# Antibody loops on the surface of a TerB family protein

The surface covered by this antibody Fv consists of helical segments and a short connecting loop, with nonpolar side chains lying near several glutamates. It belongs to a TerB family tellurite resistance protein from an unclassified Thiothrix, and the sequence shown may represent one domain.

Target sequence: MGFFDSFRKQQKPEFTCNEDAVITLMVAMGSIDGELDQNELLALVGLARVNTSLNGASLERSFQFAVKYLKANGAAQSAVDAFSYLPGELHATALSFACLVTMADGVVTNEEESKLMELAEVSNLSEAESQAVINTCIAIMKPVA

Starting Fv: VH: EVQLQESGPSLVKPSQTLSLTCSVTGDSISRHKWSWIRKFPGNKLEYMGYIAATGNTAYHPSLKSRISITRDTSKNQHYLQLSSVTTEDTATYYCANMYREYWGEGTLVTVSA VL: DIVLTQSPATLSVTPGDSVSLSCRASQSVDQFLHWYQQKSHESPRLLIKYTTTLESGIPSRFSGSGSGTDFTLSINSVETEDFGMYFCQQTYDKIHTFGGGTKLEIK

This is the structural model for those sequences.
Amino acid sequence: MGFFDSFRKQQKPEFTCNEDAVITLMVAMGSIDGELDQNELLALVGLARVNTSLNGASLERSFQFAVKYLKANGAAQSAVDAFSYLPGELHATALSFACLVTMADGVVTNEEESKLMELAEVSNLSEAESQAVINTCIAIMKPVA
Amino acid sequence: EVQLQESGPSLVKPSQTLSLTCSVTGDSISRHKWSWIRKFPGNKLEYMGYIAATGNTAYHPSLKSRISITRDTSKNQHYLQLSSVTTEDTATYYCANMYREYWGEGTLVTVSA
Amino acid sequence: DIVLTQSPATLSVTPGDSVSLSCRASQSVDQFLHWYQQKSHESPRLLIKYTTTLESGIPSRFSGSGSGTDFTLSINSVETEDFGMYFCQQTYDKIHTFGGGTKLEIK
Repeated sequence: MGFFDSFRKQQKPEFTCNEDAVITLMVAMGSIDGELDQNELLALVGLARVNTSLNGASLERSFQFAVKYLKANGAAQSAVDAFSYLPGELHATALSFACLVTMADGVVTNEEESKLMELAEVSNLSEAESQAVINTCIAIMKPVA
Repeated sequence: EVQLQESGPSLVKPSQTLSLTCSVTGDSISRHKWSWIRKFPGNKLEYMGYIAATGNTAYHPSLKSRISITRDTSKNQHYLQLSSVTTEDTATYYCANMYREYWGEGTLVTVSA
Repeated sequence: DIVLTQSPATLSVTPGDSVSLSCRASQSVDQFLHWYQQKSHESPRLLIKYTTTLESGIPSRFSGSGSGTDFTLSINSVETEDFGMYFCQQTYDKIHTFGGGTKLEIK
């Protein structure tokens, strides 16, 4: 048929709710290649469930959506798309989840903090708002033992 | 290296809309916040506003009713429109990245009858 | 609106002098205070970011200090190329503001 048939036109996923956008940002920050093994999925689900809107049976669907979205668009574009979809009042919430996912192993390097500030530039947050979110997340994720 | 260049008319009549273009090379405008700043005669700088990577904008409160910042990511350009100008809008207009060191060369816009 | 007040308005010095330029904020801007130099017919050039961090390519005779509401740009042994306008800027809130500037001129 044609060269383009082997590259088959992909139907690009589109966000239909805020939950999918937040979960897509979390998966973009928490996966190496958009693949999640069971332990990684359980960890991300645990972090998501601290928010009452991110629970129930729809959460699994949101993670499935997010993996597909990331594979189609890549991590950087997925972050921009998620912030573009979310209302500005949720940008601090979204950044907080991205930070918690990035910091999940309990050790925050200067490199990780710099990457989070670069992600925050995608949002409409001020520098002061972004730094406050990141500092709070650093404090929360500090190992207690 | 990132470079910014302003372009547009140097003379605008009162009550018209001032329209300027910022062309960016060396980086994608879709990943950063981009600003417009103006310098009045007498060396006073005013931050006019920005456009975020999301397309959302924030404007100086004194300009909020007259200003629009937009972009075209396919051309790697962002734009300033300032409506209902008066002679007090005469200034050198700069585009700049919000958090980085890159400024355009500036373009003098004179508003006169 | 965060107002930044720079003093003095004009500072006349001889090359080799050491000088300090003041910027005072109407409310705390934490560390989000930056310093720019602007020479005639040029665009502003960032010198110091986040109060104390020297921008790449800027001579080490420039330094910044302060916090909260009171900030200082220092130039150790002024050189002839240092004459011009100096502005502070805050980026604490979404709408940045600039100080009124200090003109550094040859005595």

The site comprises the helical residues A76, Q77, V80, F83 and S84, a helical stretch from M117 to V122, the N124–S126 loop, and the helix turn from E127 to Q131. Binder residues are marked VH or VL, and unmarked residues belong to the target. Numbering runs sequentially along each chain rather than following an antibody scheme.

All structures and binding outcomes here come from computation, and none has been measured. Each variant is built on and compared with the incumbent, the best design so far. The starting Fv cannot be placed reliably on the target.

## The VL loops

In the VL F32W variant, predicted recognition of the target is poorer. The substitution enlarges an aromatic side chain in CDR-L1. Neither design has a dependable binding geometry, so no particular clash can be blamed.

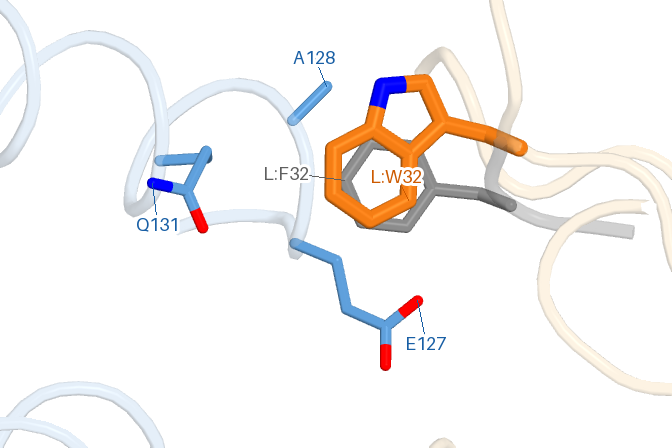
VL F32W is shown near E127, A128 and Q131, with the old side chain gray, the new one orange and target residues blue. Dashes in these pictures mark polar contacts in a single prediction; the text follows the consensus of the predictions, so the two can differ.

The expected effect of VL Y50L on affinity is detrimental. Leucine removes both the ring and the hydrogen-bonding hydroxyl from this CDR-L2 position. Either could matter, but the complex remains too uncertain to tell.

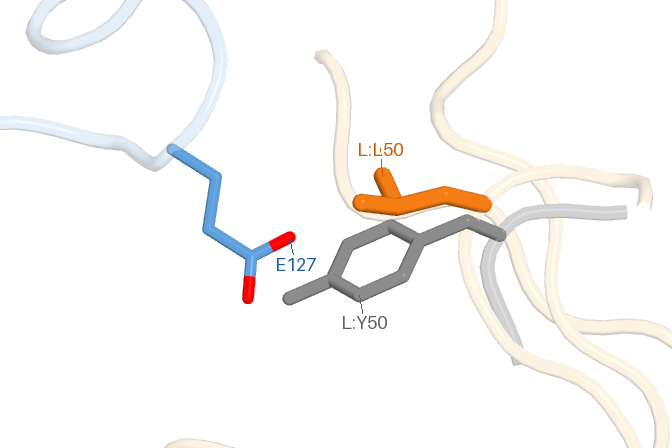
VL Y50L is shown with target residue E127.

For VL D93G, the model indicates impaired binding. Glycine takes a negative charge out of CDR-L3 and allows the backbone more freedom. Again there are no trustworthy contacts to explain the result, and the starting Fv remains the incumbent.

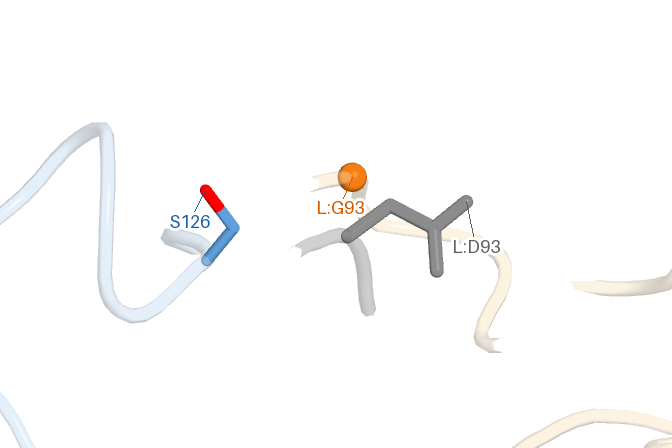
VL D93G is shown with target residue S126.

## CDR-H3 and CDR-H1

Carrying VH Y99F, the binder is predicted to attach less firmly. This CDR-H3 substitution keeps the ring and removes only its hydroxyl. The Fv's placement is unresolved with either residue.

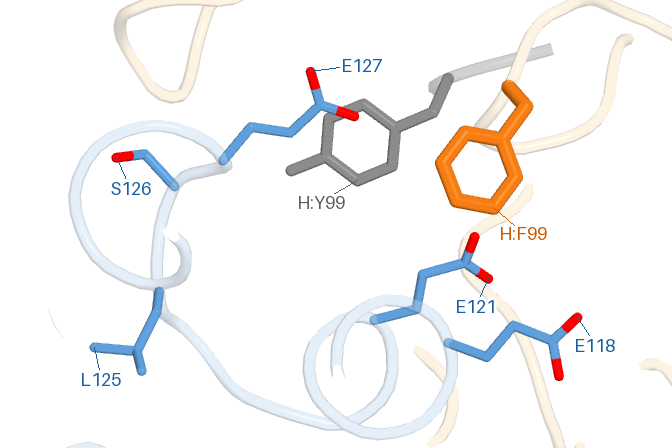
VH Y99F is shown with E118, E121, L125, S126 and E127.

The binder bearing VH S30G outperforms the incumbent in the model and replaces it. A credible complex now emerges, in which this CDR-H1 glycine only grazes V80. So slight a contact hardly explains the gain. Glycine may instead permit a loop conformation that serine disfavors.

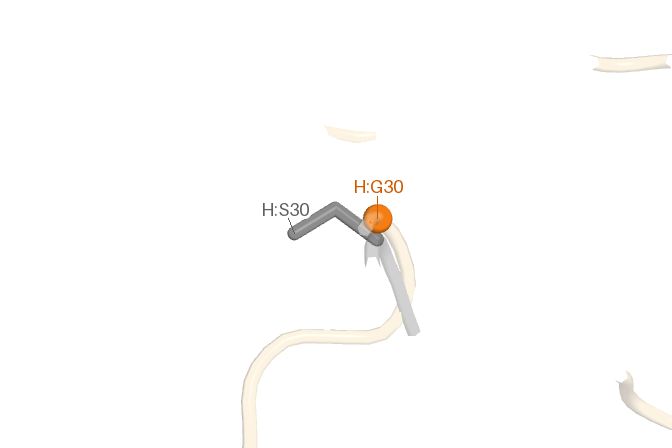
VH S30G is shown with no target residue close enough to be drawn.

When VH Y99F is made on this new background, predicted recognition is again poorer. The tyrosine rests against E121, whereas with phenylalanine the Fv has no reliable placement. The hydroxyl may help in these acidic surroundings, at least with the loops as they stand, and the tyrosine stays.

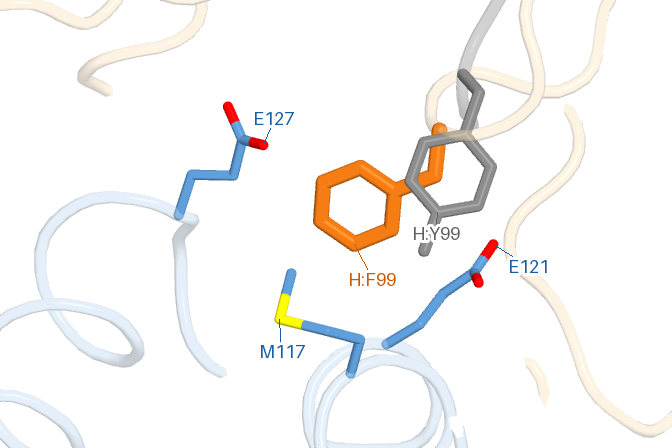
VH Y99F is shown with M117, E121 and E127.

## CDR-H2 and the loops around it

The computed effect of VH Y50W + VH A52F + VL F32L on affinity is strongly detrimental. In the incumbent, VH Y50 brushes N124 and VH A52 brushes S123, while VL F32 lies against E127, A128 and Q131. The variant has no well-defined complex. Larger rings in CDR-H2 may crowd the target, and leucine may cover less surface than the VL phenylalanine, but these effects cannot be separated.

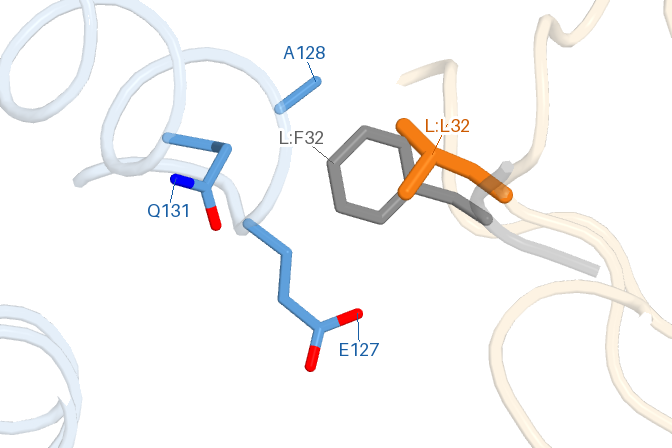
VL F32L is shown with E127, A128 and Q131, with the variant superimposed on the earlier design's pose.

For VH R31L + VL T91S, the model indicates improved binding, and both substitutions are carried forward. VH R31 only skims A76, V80 and V122, whereas the leucine settles against A76 and Q77. A compact nonpolar side chain plausibly suits this uncharged helix face better than a long, charged one. In CDR-L3, VL S91 preserves the threonine's hydrogen bond to E127.

Elsewhere, VH A53 comes to rest on V80 and VH R100 forms a salt bridge with E118, while VH K33 loses a hydrogen bond to the L125 backbone. Neither substitution can be credited alone.

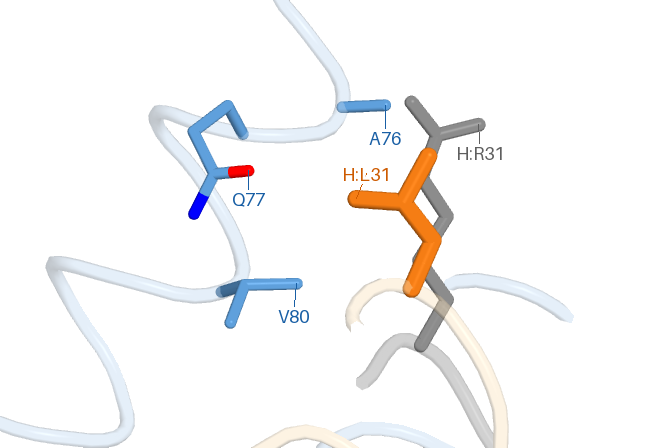
VH R31L is shown with A76, Q77 and V80.

Carrying VH A58E, the binder is expected to attach more firmly, and this variant becomes the incumbent. Neither side chain at this CDR-H2 position makes persistent contact with the target, so the contacts leave the gain unexplained.

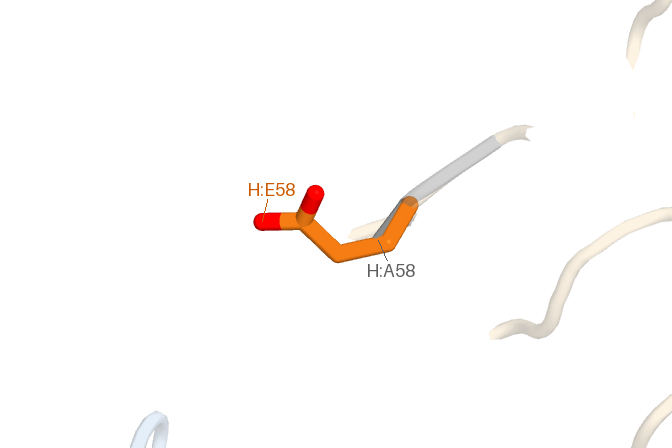
VH A58E is shown with no target residue within drawing range.

The binder bearing VH Y99H + VL Y50I + VL S91T falls far below the incumbent in predicted binding. VH Y99 lies against E118 and E121, whereas the histidine hydrogen-bonds to E121 and E127. VL T91 keeps the bond to E127. VL Y50, however, both leans on E127 and hydrogen-bonds to it, and isoleucine does neither.

The VH contacts also shift. VH K33 gains hydrogen bonds to the S123 and L125 backbone, and VH A53 moves from V80 to V122. VH L31 leaves Q77, and VH N56 loses its bond to N124. Removing VL Y50 is a plausible contributor, consistent with VL Y50L, but this combination does not isolate it.

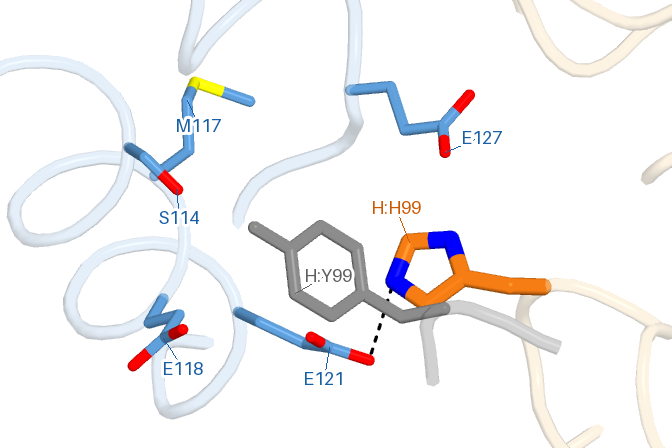
VH Y99H is shown with S114, M117, E118, E121 and E127.

In the VH N56E variant, predicted recognition is essentially intact. The CDR-H2 asparagine hydrogen-bonds to N124, while glutamate makes only glancing contact there. That bond therefore seems to contribute little. With no clear gain, the incumbent stands.

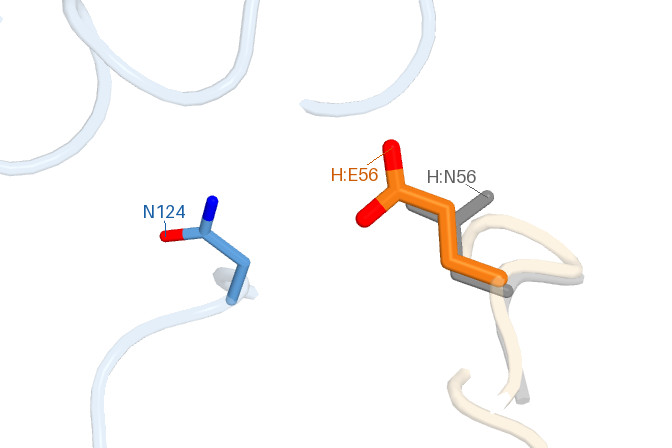
VH N56E is shown with target residue N124.

The expected effect of VH T54Q on affinity is strongly detrimental. The CDR-H2 threonine fits against F83 and S84. The longer glutamine keeps S84 but leaves F83, reaching S123 and hydrogen-bonding to the V122 backbone. VH R100 gains a salt bridge with E121, and VH A53 shifts from V80 to V122. The VH L31 contact with Q77 and the VH N56 bond to N124 disappear.

A short, branched side chain probably seats this loop better against the helix. New polar bonds do not appear to repay the lost packing, and the threonine stays.

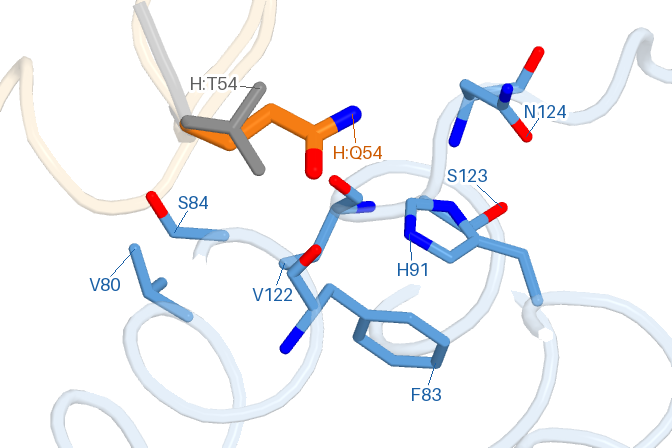
VH T54Q is shown with V80, F83, S84, H91, V122, S123 and N124.

## Across the VH loops

For VH I29V, the model indicates improved binding, and the valine is kept. Neither residue holds a lasting contact with the target. Removing a methylene group may adjust how CDR-H1 sits on its framework, although the contacts offer no evidence for this.

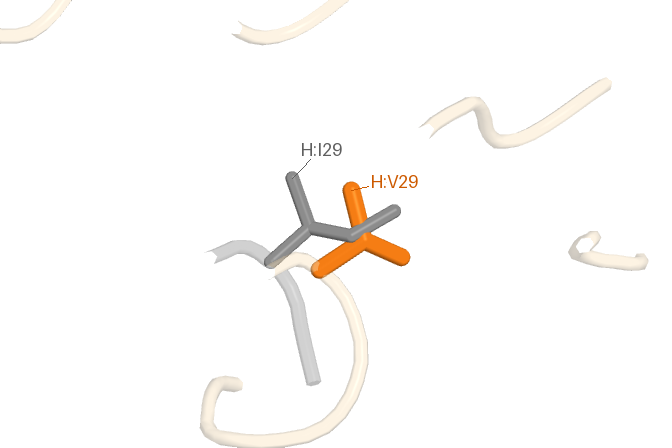
VH I29V is shown with no target residue near enough to appear.

Carrying VH N56A + VH Y99F + VH E101N, the binder is predicted to attach more firmly, making this the new incumbent. VH A56 gives up the asparagine's packing and hydrogen bond with N124. VH F99 loses the tyrosine's bond to the E118 backbone but still lies against E118 and E121, and now reaches the nonpolar M117. VH position 101 has no stable target contact before or after, though removing its negative charge could help near an acidic surface.

VH Y99F alone lowers predicted binding on both earlier backgrounds. Here it may be suited by the altered surroundings, or its cost may be outweighed by the accompanying substitutions.

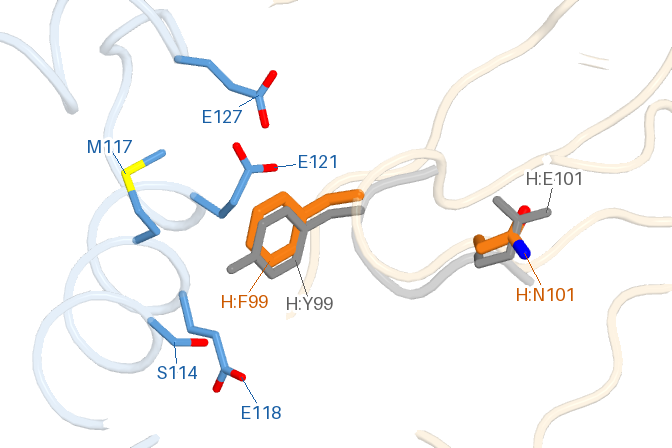
VH Y99F and VH E101N are shown with S114, M117, E118, E121 and E127.

The binder bearing VH K33R performs about like the incumbent in the model. The CDR-H1 lysine forms a salt bridge with E121. Arginine instead lies against E121 and hydrogen-bonds to the S123 and L125 backbone. VH N97 gains a bond to E121, and VH R100 switches its salt bridge from E118 to E121. These exchanges seem to balance, and the lysine is retained.

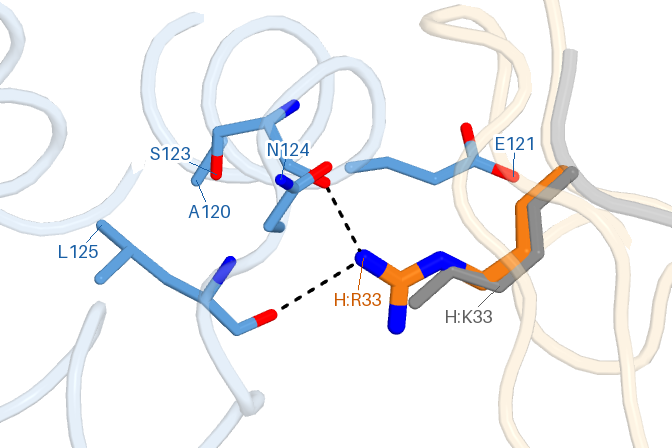
VH K33R is shown with A120, E121, S123, N124 and L125.

## What the target surface asks of a binder

The best design overall carries VH I29V + S30G + R31L + N56A + A58E + Y99F + E101N together with VL T91S. Its predicted binding is far better than that of the starting Fv, and its interface is modelled with confidence.

Final Fv: VH: EVQLQESGPSLVKPSQTLSLTCSVTGDSVGLHKWSWIRKFPGNKLEYMGYIAATGATEYHPSLKSRISITRDTSKNQHYLQLSSVTTEDTATYYCANMFRNYWGEGTLVTVSA VL: DIVLTQSPATLSVTPGDSVSLSCRASQSVDQFLHWYQQKSHESPRLLIKYTTTLESGIPSRFSGSGSGTDFTLSINSVETEDFGMYFCQQSYDKIHTFGGGTKLEIK

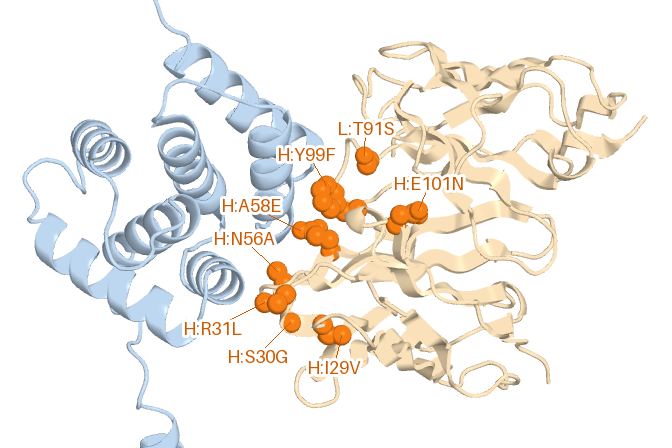
The final complex is shown with the target pale blue, the binder pale orange and the side chains that differ from the start as orange spheres.

Along the A76–S84 helix, the predictions favor compact side chains that fit closely: VH L31 on A76 and Q77, VH A53 on V80, and VH T54 on F83 and S84. At the M117–E121 stretch, they favor an aromatic ring at VH 99 flanked by positive charges, with VH R100 paired to E118 and VH K33 to E121. Arginine serves about equally well at VH 33, while phenylalanine at VH 99 is supported only in combination.

Around E127, the favored arrangement combines hydroxyl donors, VL Y50 and VL S91, with aromatic cover. VL F32 spans E127, A128 and Q131, and VL Y92 rests on A128. VL K94 lies along L125 and S126 and bonds to the N124 backbone, whereas the bond from VH 56 to N124 appears dispensable. At the margin, the model prefers VH V29, VH G30 and VH E58 for reasons the contacts do not reveal.

The predictions argue against glutamine at VH 54, aliphatic replacements for VL Y50, tryptophan at VL 32 and glycine at VL 93. Added bulk at VH 50 and VH 52 is also suspect, though tested only in combination. Above all, they favor preserving the fit against Q77, V80 and F83 over gaining hydrogen bonds elsewhere.